A proline in a loop of the enamine deaminase RidA, from unclassified Betaproteobacteria, lies amid side chains from several parts of a 69-residue minibinder. RidA is the target, and the minibinder is our first working design. None of these binders has been made or assayed, so structures and binding effects alike are predictions.

Target: MAKEFHNPEPFRSENRPYAMAVKAGKLVFLAGQLGVEFIDGRRTVVAPGNAERQIEKIFINMRSVLEGVGAGLADICWLQIFVTNIDDRLGMDAVRRRFFGETELPAATMVEVSRLALPGTVVEVNAIAVIEDR

Starting binder: SQAEILGLSEDEYFEFVKESVRNQVASKGEKFKNMSLEEKKEWIREILKRQRLAVDEDFIQRMIDEVLA

Structure prediction before any mutation:
Amino acid sequence: MAKEFHNPEPFRSENRPYAMAVKAGKLVFLAGQLGVEFIDGRRTVVAPGNAERQIEKIFINMRSVLEGVGAGLADICWLQIFVTNIDDRLGMDAVRRRFFGETELPAATMVEVSRLALPGTVVEVNAIAVIEDR
Amino acid sequence: SQAEILGLSEDEYFEFVKESVRNQVASKGEKFKNMSLEEKKEWIREILKRQRLAVDEDFIQRMIDEVLA
Repeated sequence: MAKEFHNPEPFRSENRPYAMAVKAGKLVFLAGQLGVEFIDGRRTVVAPGNAERQIEKIFINMRSVLEGVGAGLADICWLQIFVTNIDDRLGMDAVRRRFFGETELPAATMVEVSRLALPGTVVEVNAIAVIEDR
Repeated sequence: SQAEILGLSEDEYFEFVKESVRNQVASKGEKFKNMSLEEKKEWIREILKRQRLAVDEDFIQRMIDEVLA
């Protein structure tokens, strides 16, 4: 089974050692997303410390990466959500409902971690999507 | 340094951290409001250290003072 490595614009930035998405058969593995904008190829943290705004930006970014491989958020079957403060869950749950709706929801895990890779980020999400090769 | 990772000057980084802390305080809501002054100071200190936003004690004390002002 061949692997396809995808770095759709504008998400390629800096010389970081990972692809934004890797497709292997019907599965798409997404790189973990942070609440950032890409400005001139550099990551700029959105609303530092604000989990609701950051997870909103994450889902916007994930949707754009998935579009680059012919998929959408509805194709996500599994999410992992890493937060620096689990008490932010209820506010983030509201955002999740806006982006994923009420039915056919992805499996998910949310856990608290001591910190994330980029200062000022308080939530990170990775995902696996399932798509057909049409 | 964290400022260098973000491409910020020291002054810009201080303001970035202050925004981060203020947003986390707002998210804590009534639980934070109901803390004693000393509990508030310690909670902010723990955020700064746990998230590696600051390690220098002068920076930390300035941040606590400005957030609680």

Problem: Binder Gln24, in helix 2, rests against target Gly49. Should I prioritize Q24R when choosing which binders to make?

Solution: Yes, predicted binding rises, and this mutant becomes the working design. Arginine keeps the contact, hydrogen-bonds to the Gly49 backbone and forms a salt bridge with target Asp88. Its reach and positive charge probably outweigh the loss of the bridge between binder Lys28 and target Asp87.

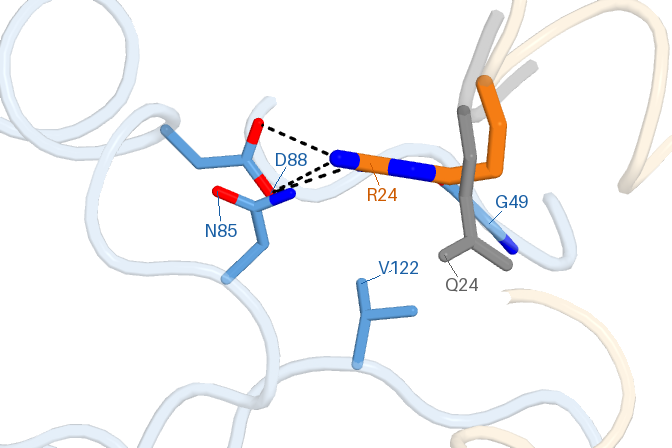
Q24R, with the old side chain gray, the new one orange, and target Gly49, Asn85, Asp88 and Val122 blue. These views use one predicted model apiece and draw its polar contacts as dashes; the text goes by what most predictions agree on, which may be fewer bonds.

Problem: Binder Glu4 (helix 1) grazes target Arg42, Ser20 (helix 2) meets target Pro48, and Arg50 (helix 4) bonds to the target's Thr84 backbone and Glu112. Do E4D, S20A and R50K together strengthen or weaken the complex?

Solution: They strengthen the modelled complex, and all are kept. Asp4 has no lasting contact, Ala20 stays on Pro48, and Lys50 only skims the target. Binder Gln51 trades its backbone partners, target Gly49 and Gly120, for Ser114 and settles against Thr84. That shift may help, but no single mutation can be credited.

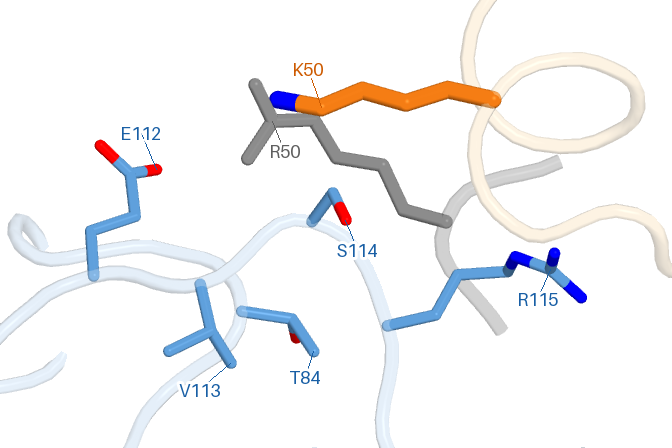
R50K beside target Thr84, Glu112, Ser114 and Arg115.

Problem: Binder Ala20 sits against target Pro48. Does A20V improve binding, or is it a liability?

Solution: It's a predicted liability, so alanine stays. Valine still meets Pro48, but binder Gln2 leaves target Pro119 and binder Gln51 leaves target Thr84 and Ser114. A branched side chain may be too bulky here, nudging the binder aside.

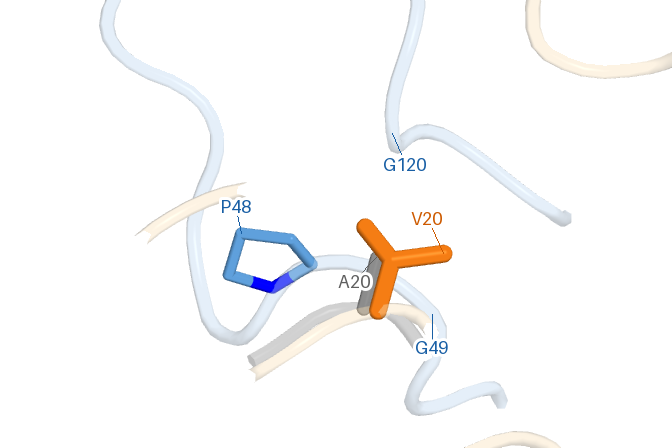
A20V beside target Pro48, Gly49 and Gly120.

Problem: Binder Arg52, in helix 4, lies against target Arg115 despite their like charges, while Asp58, in binder helix 5, has no stable target contact. What do R52A and D58E do to the strength of the complex?

Solution: They are predicted to weaken it and are dropped. Ala52 only brushes target Arg115 and Pro119, and Glu58 remains unengaged. Lost packing may cost more than relief from repulsion returns, though the mutations are not separated.

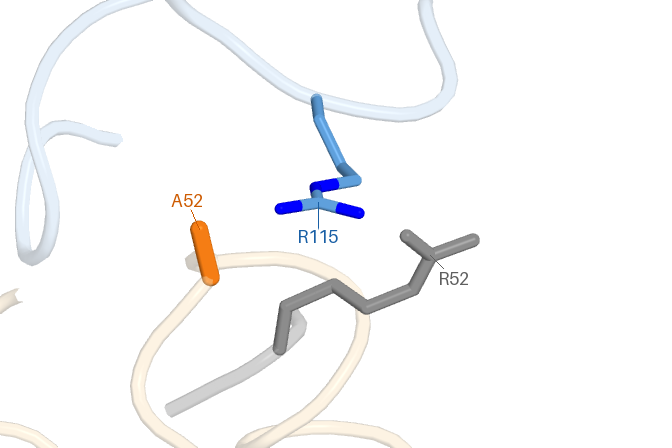
R52A beside target Arg115.

Problem: Binder Phe16, in helix 2, covers target Val45, Pro48, Pro119 and Gly120. The binder's Arg24 holds target Gly49 and Asp88, and its Arg52 meets target Arg115. Should I prioritize a mutant with F16N, R24N and R52Y?

Solution: No, deprioritize it; predicted binding falls sharply. No reliable bound arrangement emerges, so new contacts cannot be read. Removing an aromatic cover and a salt bridge together is a plausible cause.

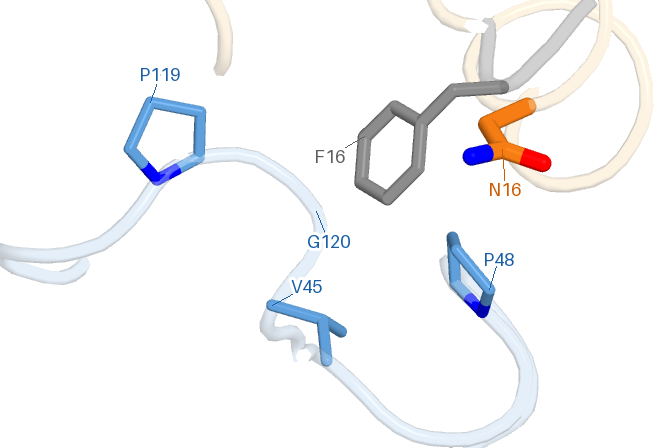
F16N beside target Val45, Pro48, Pro119 and Gly120.

Problem: Leu53, in a binder loop, leans on target Pro119. Does L53H strengthen or weaken the complex?

Solution: It weakens the computed complex, so leucine remains. Histidine merely grazes target Gly120, and binder Gln51 loses target Thr84 and Ser114. The polar ring seems a poor substitute for leucine's nonpolar packing.

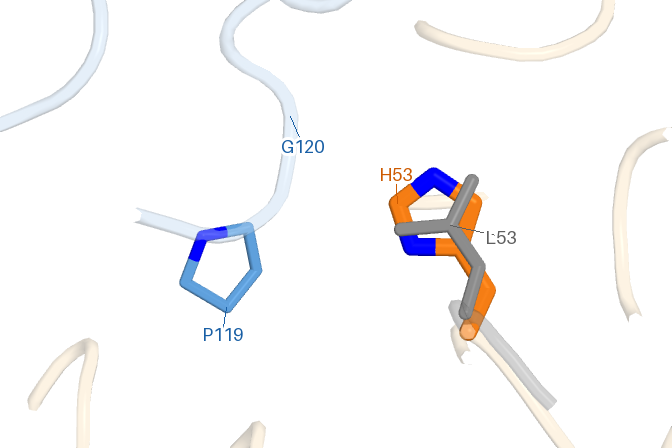
L53H beside target Pro119 and Gly120.

Problem: Binder Gln2, in helix 1, also touches target Pro119. Does Q2N improve binding, or is it a liability?

Solution: Neither; it's about neutral in the prediction, and the working design keeps glutamine. Asparagine still reaches Pro119, suggesting that either amide length serves.

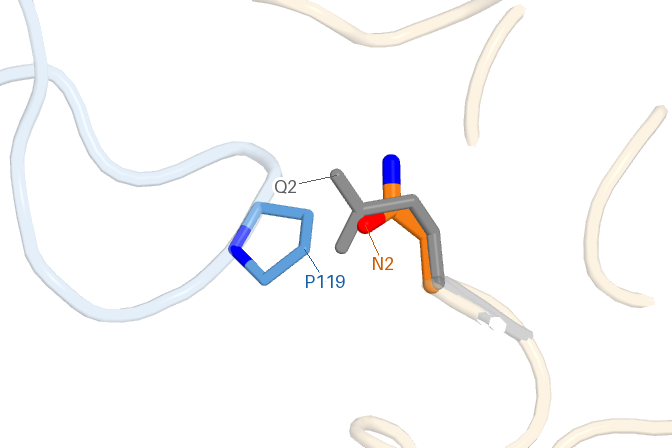
Q2N beside target Pro119.

Problem: Binder Phe16 spans target Val45, Pro48, Pro119 and Gly120, and binder Arg52 adjoins target Arg115. What do F16H and R52N do to the strength of the complex?

Solution: They are expected to weaken it and are set aside. His16 keeps Val45 and Pro48 but exchanges its other packing for a hydrogen bond to the Pro119 backbone. Asn52 hydrogen-bonds to target Arg115 and the Ala117 backbone. These polar bonds may not repay the lost nonpolar contact, since each must displace water.

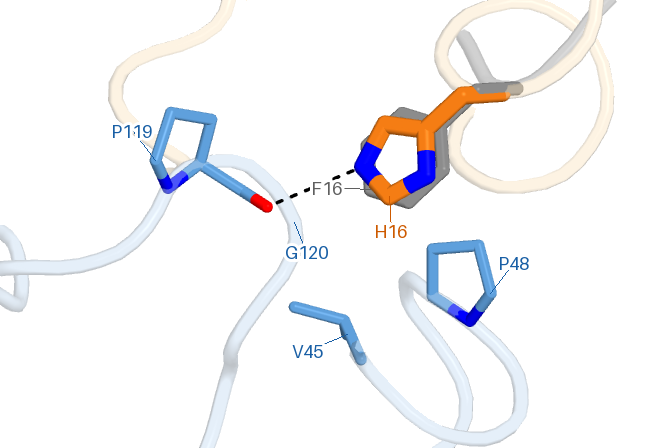
F16H beside target Val45, Pro48, Pro119 and Gly120.

Problem: Binder Tyr13, in helix 2, makes no lasting target contact, and binder Arg52 still faces target Arg115. Should I prioritize Y13F with R52F?

Solution: Yes, predicted binding rises, and this is the new working design. Phe52 lies on target Pro119 and Gly120, while binder Leu53 moves from Pro119 to Arg115. Phe13 stays unengaged. Replacing repulsion with aromatic packing is the likelier explanation, although R52F is not tried alone.

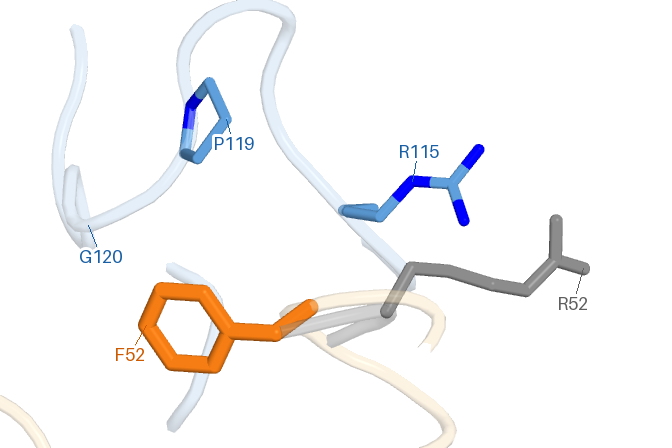
R52F beside target Arg115, Pro119 and Gly120.

Problem: Binder Phe16 bridges the target's Pro48 and Pro119 loops. Binder Gln51, in helix 4, touches target Thr84 and hydrogen-bonds to the Ser114 backbone. Do F16L and Q51D strengthen or weaken the complex?

Solution: They greatly weaken the modelled complex, and neither is kept. Leu16 reaches only Pro48, Asp51 scarcely meets target Arg115, and binder Arg24 loses its bonds to target Gly49 and Asp88. Shrinking both side chains apparently loosens the wider interface.

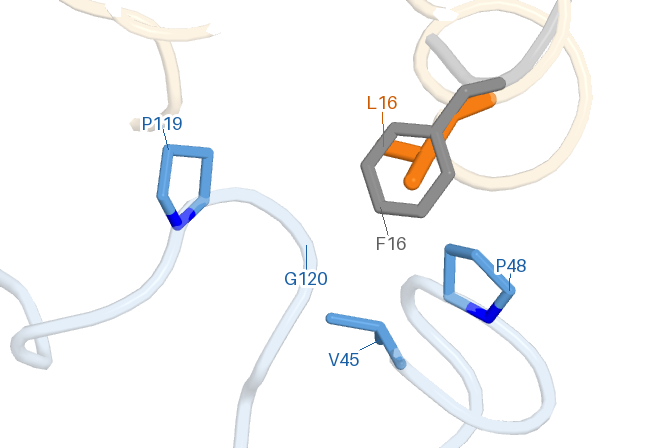
F16L beside target Val45, Pro48, Pro119 and Gly120.

Problem: In binder helix 2, Ala20 contacts target Pro48, and Ser27 lightly brushes target Gly49 and Asp88. Does A20T with S27K improve binding, or is it a liability?

Solution: It's a severe predicted liability and is discarded. The mutant cannot be placed confidently on the target. Threonine branches like valine and may crowd Pro48, but the long lysine could also be responsible.

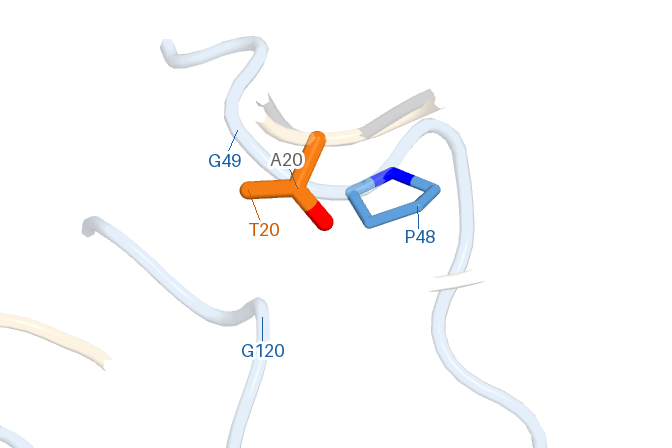
A20T beside target Pro48, Gly49 and Gly120.

Problem: The binder's loop residue Leu53 now rests on target Arg115. What does L53Y do to the strength of the complex?

Solution: It is predicted to weaken it, so leucine stays. Tyrosine keeps the packing and hydrogen-bonds to Arg115, as does the backbone of binder Lys50. These added contacts do not explain the decline.

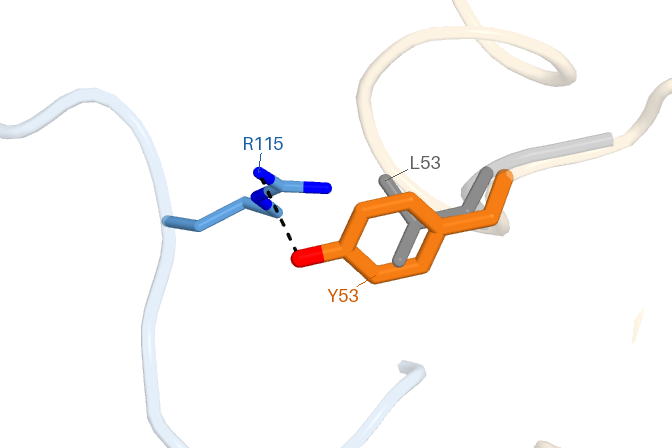
L53Y beside target Arg115.

Problem: Binder Asn23, in helix 2, hydrogen-bonds to the target's Pro48 backbone and lies along Gly49 and Asn50. The binder's Gln51 engages target Thr84 and Ser114, and its Leu53 meets target Arg115. Should I prioritize N23Q, Q51T and L53P together?

Solution: No, pass over this mutant; predicted binding drops steeply, with no dependable bound structure. Altered side-chain lengths could break hydrogen bonds, and proline could distort the binder loop, but the effects cannot be separated.

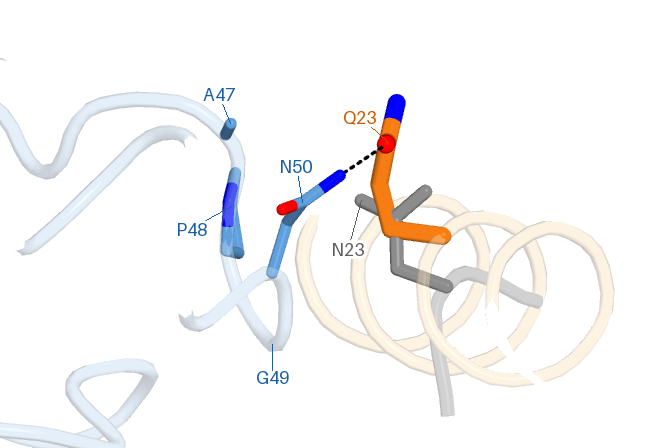
N23Q beside target Ala47, Pro48, Gly49 and Asn50.

Problem: Binder Leu6, in helix 1, nestles against target Leu118 and Pro119. Does L6D strengthen or weaken the complex?

Solution: It greatly weakens the computed complex and is rejected. Asp6 loses that packing, leaving a backbone hydrogen bond with target Arg42. A carboxylate, which prefers water, probably suits this nonpolar patch badly.

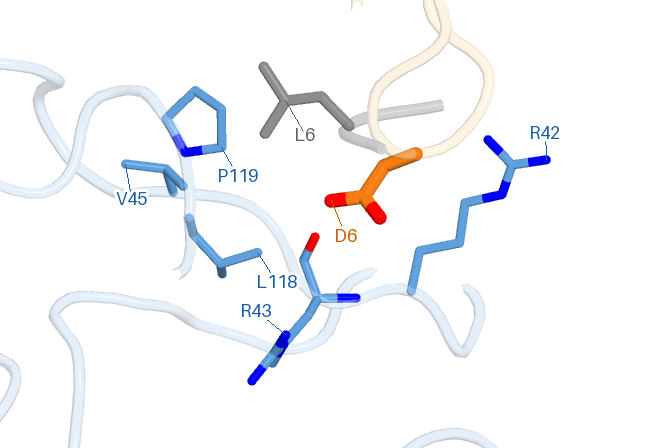
L6D beside target Arg42, Val45, Leu118 and Pro119.

Problem: Binder Gln51 reaches target Thr84 and the Ser114 backbone. Does Q51A improve binding, or is it a liability?

Solution: It's a predicted liability, so glutamine is retained. Alanine holds no stable target contact. Because this mutation comes alone, it suggests that glutamine's reach and hydrogen bonding contribute.

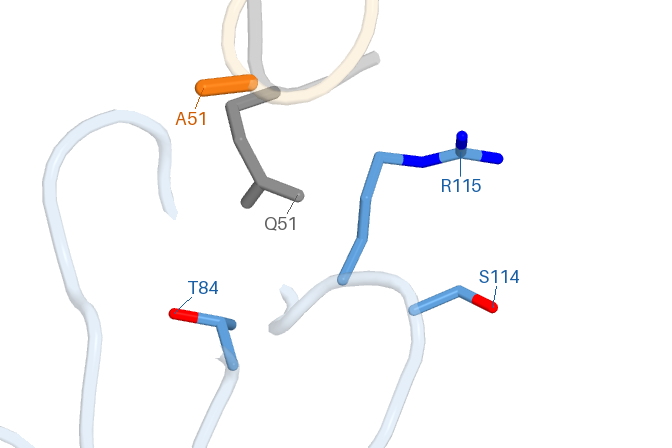
Q51A beside target Thr84, Ser114 and Arg115.

Problem: Binder Glu19, in helix 2, flanks target Pro48. What does E19Y do to the strength of the complex?

Solution: It is predicted to weaken it severely and is not kept. Tyrosine touches target Ala47 as well as Pro48, so the contacts leave this loss unexplained.

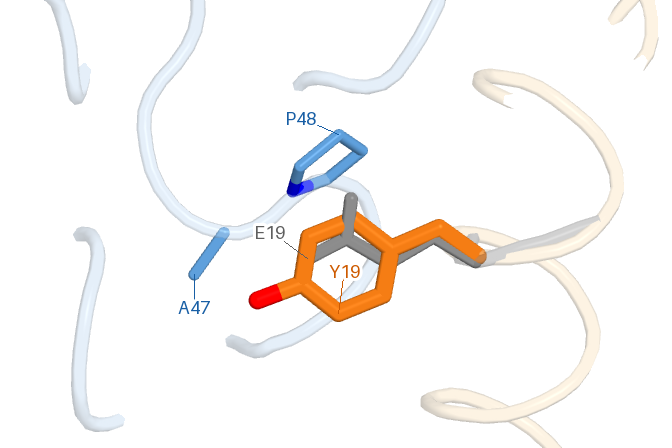
E19Y beside target Ala47 and Pro48.

The best design overall carries E4D, Y13F, S20A, Q24R, R50K and R52F. It is predicted to bind far better than the starting binder, with a confidently modelled interface.

Final binder: SQADILGLSEDEFFEFVKEAVRNRVASKGEKFKNMSLEEKKEWIREILKKQFLAVDEDFIQRMIDEVLA

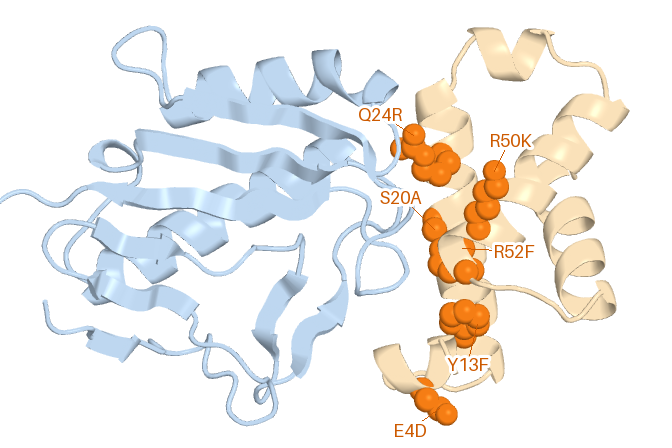
The final complex, with the target pale blue, the binder pale orange and side chains that differ from the start as orange spheres.

The predictions favor a binder that covers the target's Pro48 and Pro119 loops with nonpolar side chains: leucine at binder position 6, phenylalanine at 16 spanning both loops, and phenylalanine at 52, although the evidence for both rings comes from combined mutations. Beside target Pro48, they favor a small residue such as alanine at binder position 20, with Glu19 and Asn23 retained. Around this core, binder Arg24 supplies a positive charge for target Asp88, binder Gln51 a long amide for the target's Ser114 backbone, and binder Leu53 aliphatic packing against target Arg115.

They disfavor a negative charge at binder position 6, branching at 20, truncation at 51, tyrosine at 19, and histidine or tyrosine at 53. Every mutant that replaces Phe16 also fares worse, and extra hydrogen bonds alone are no assurance of stronger predicted binding.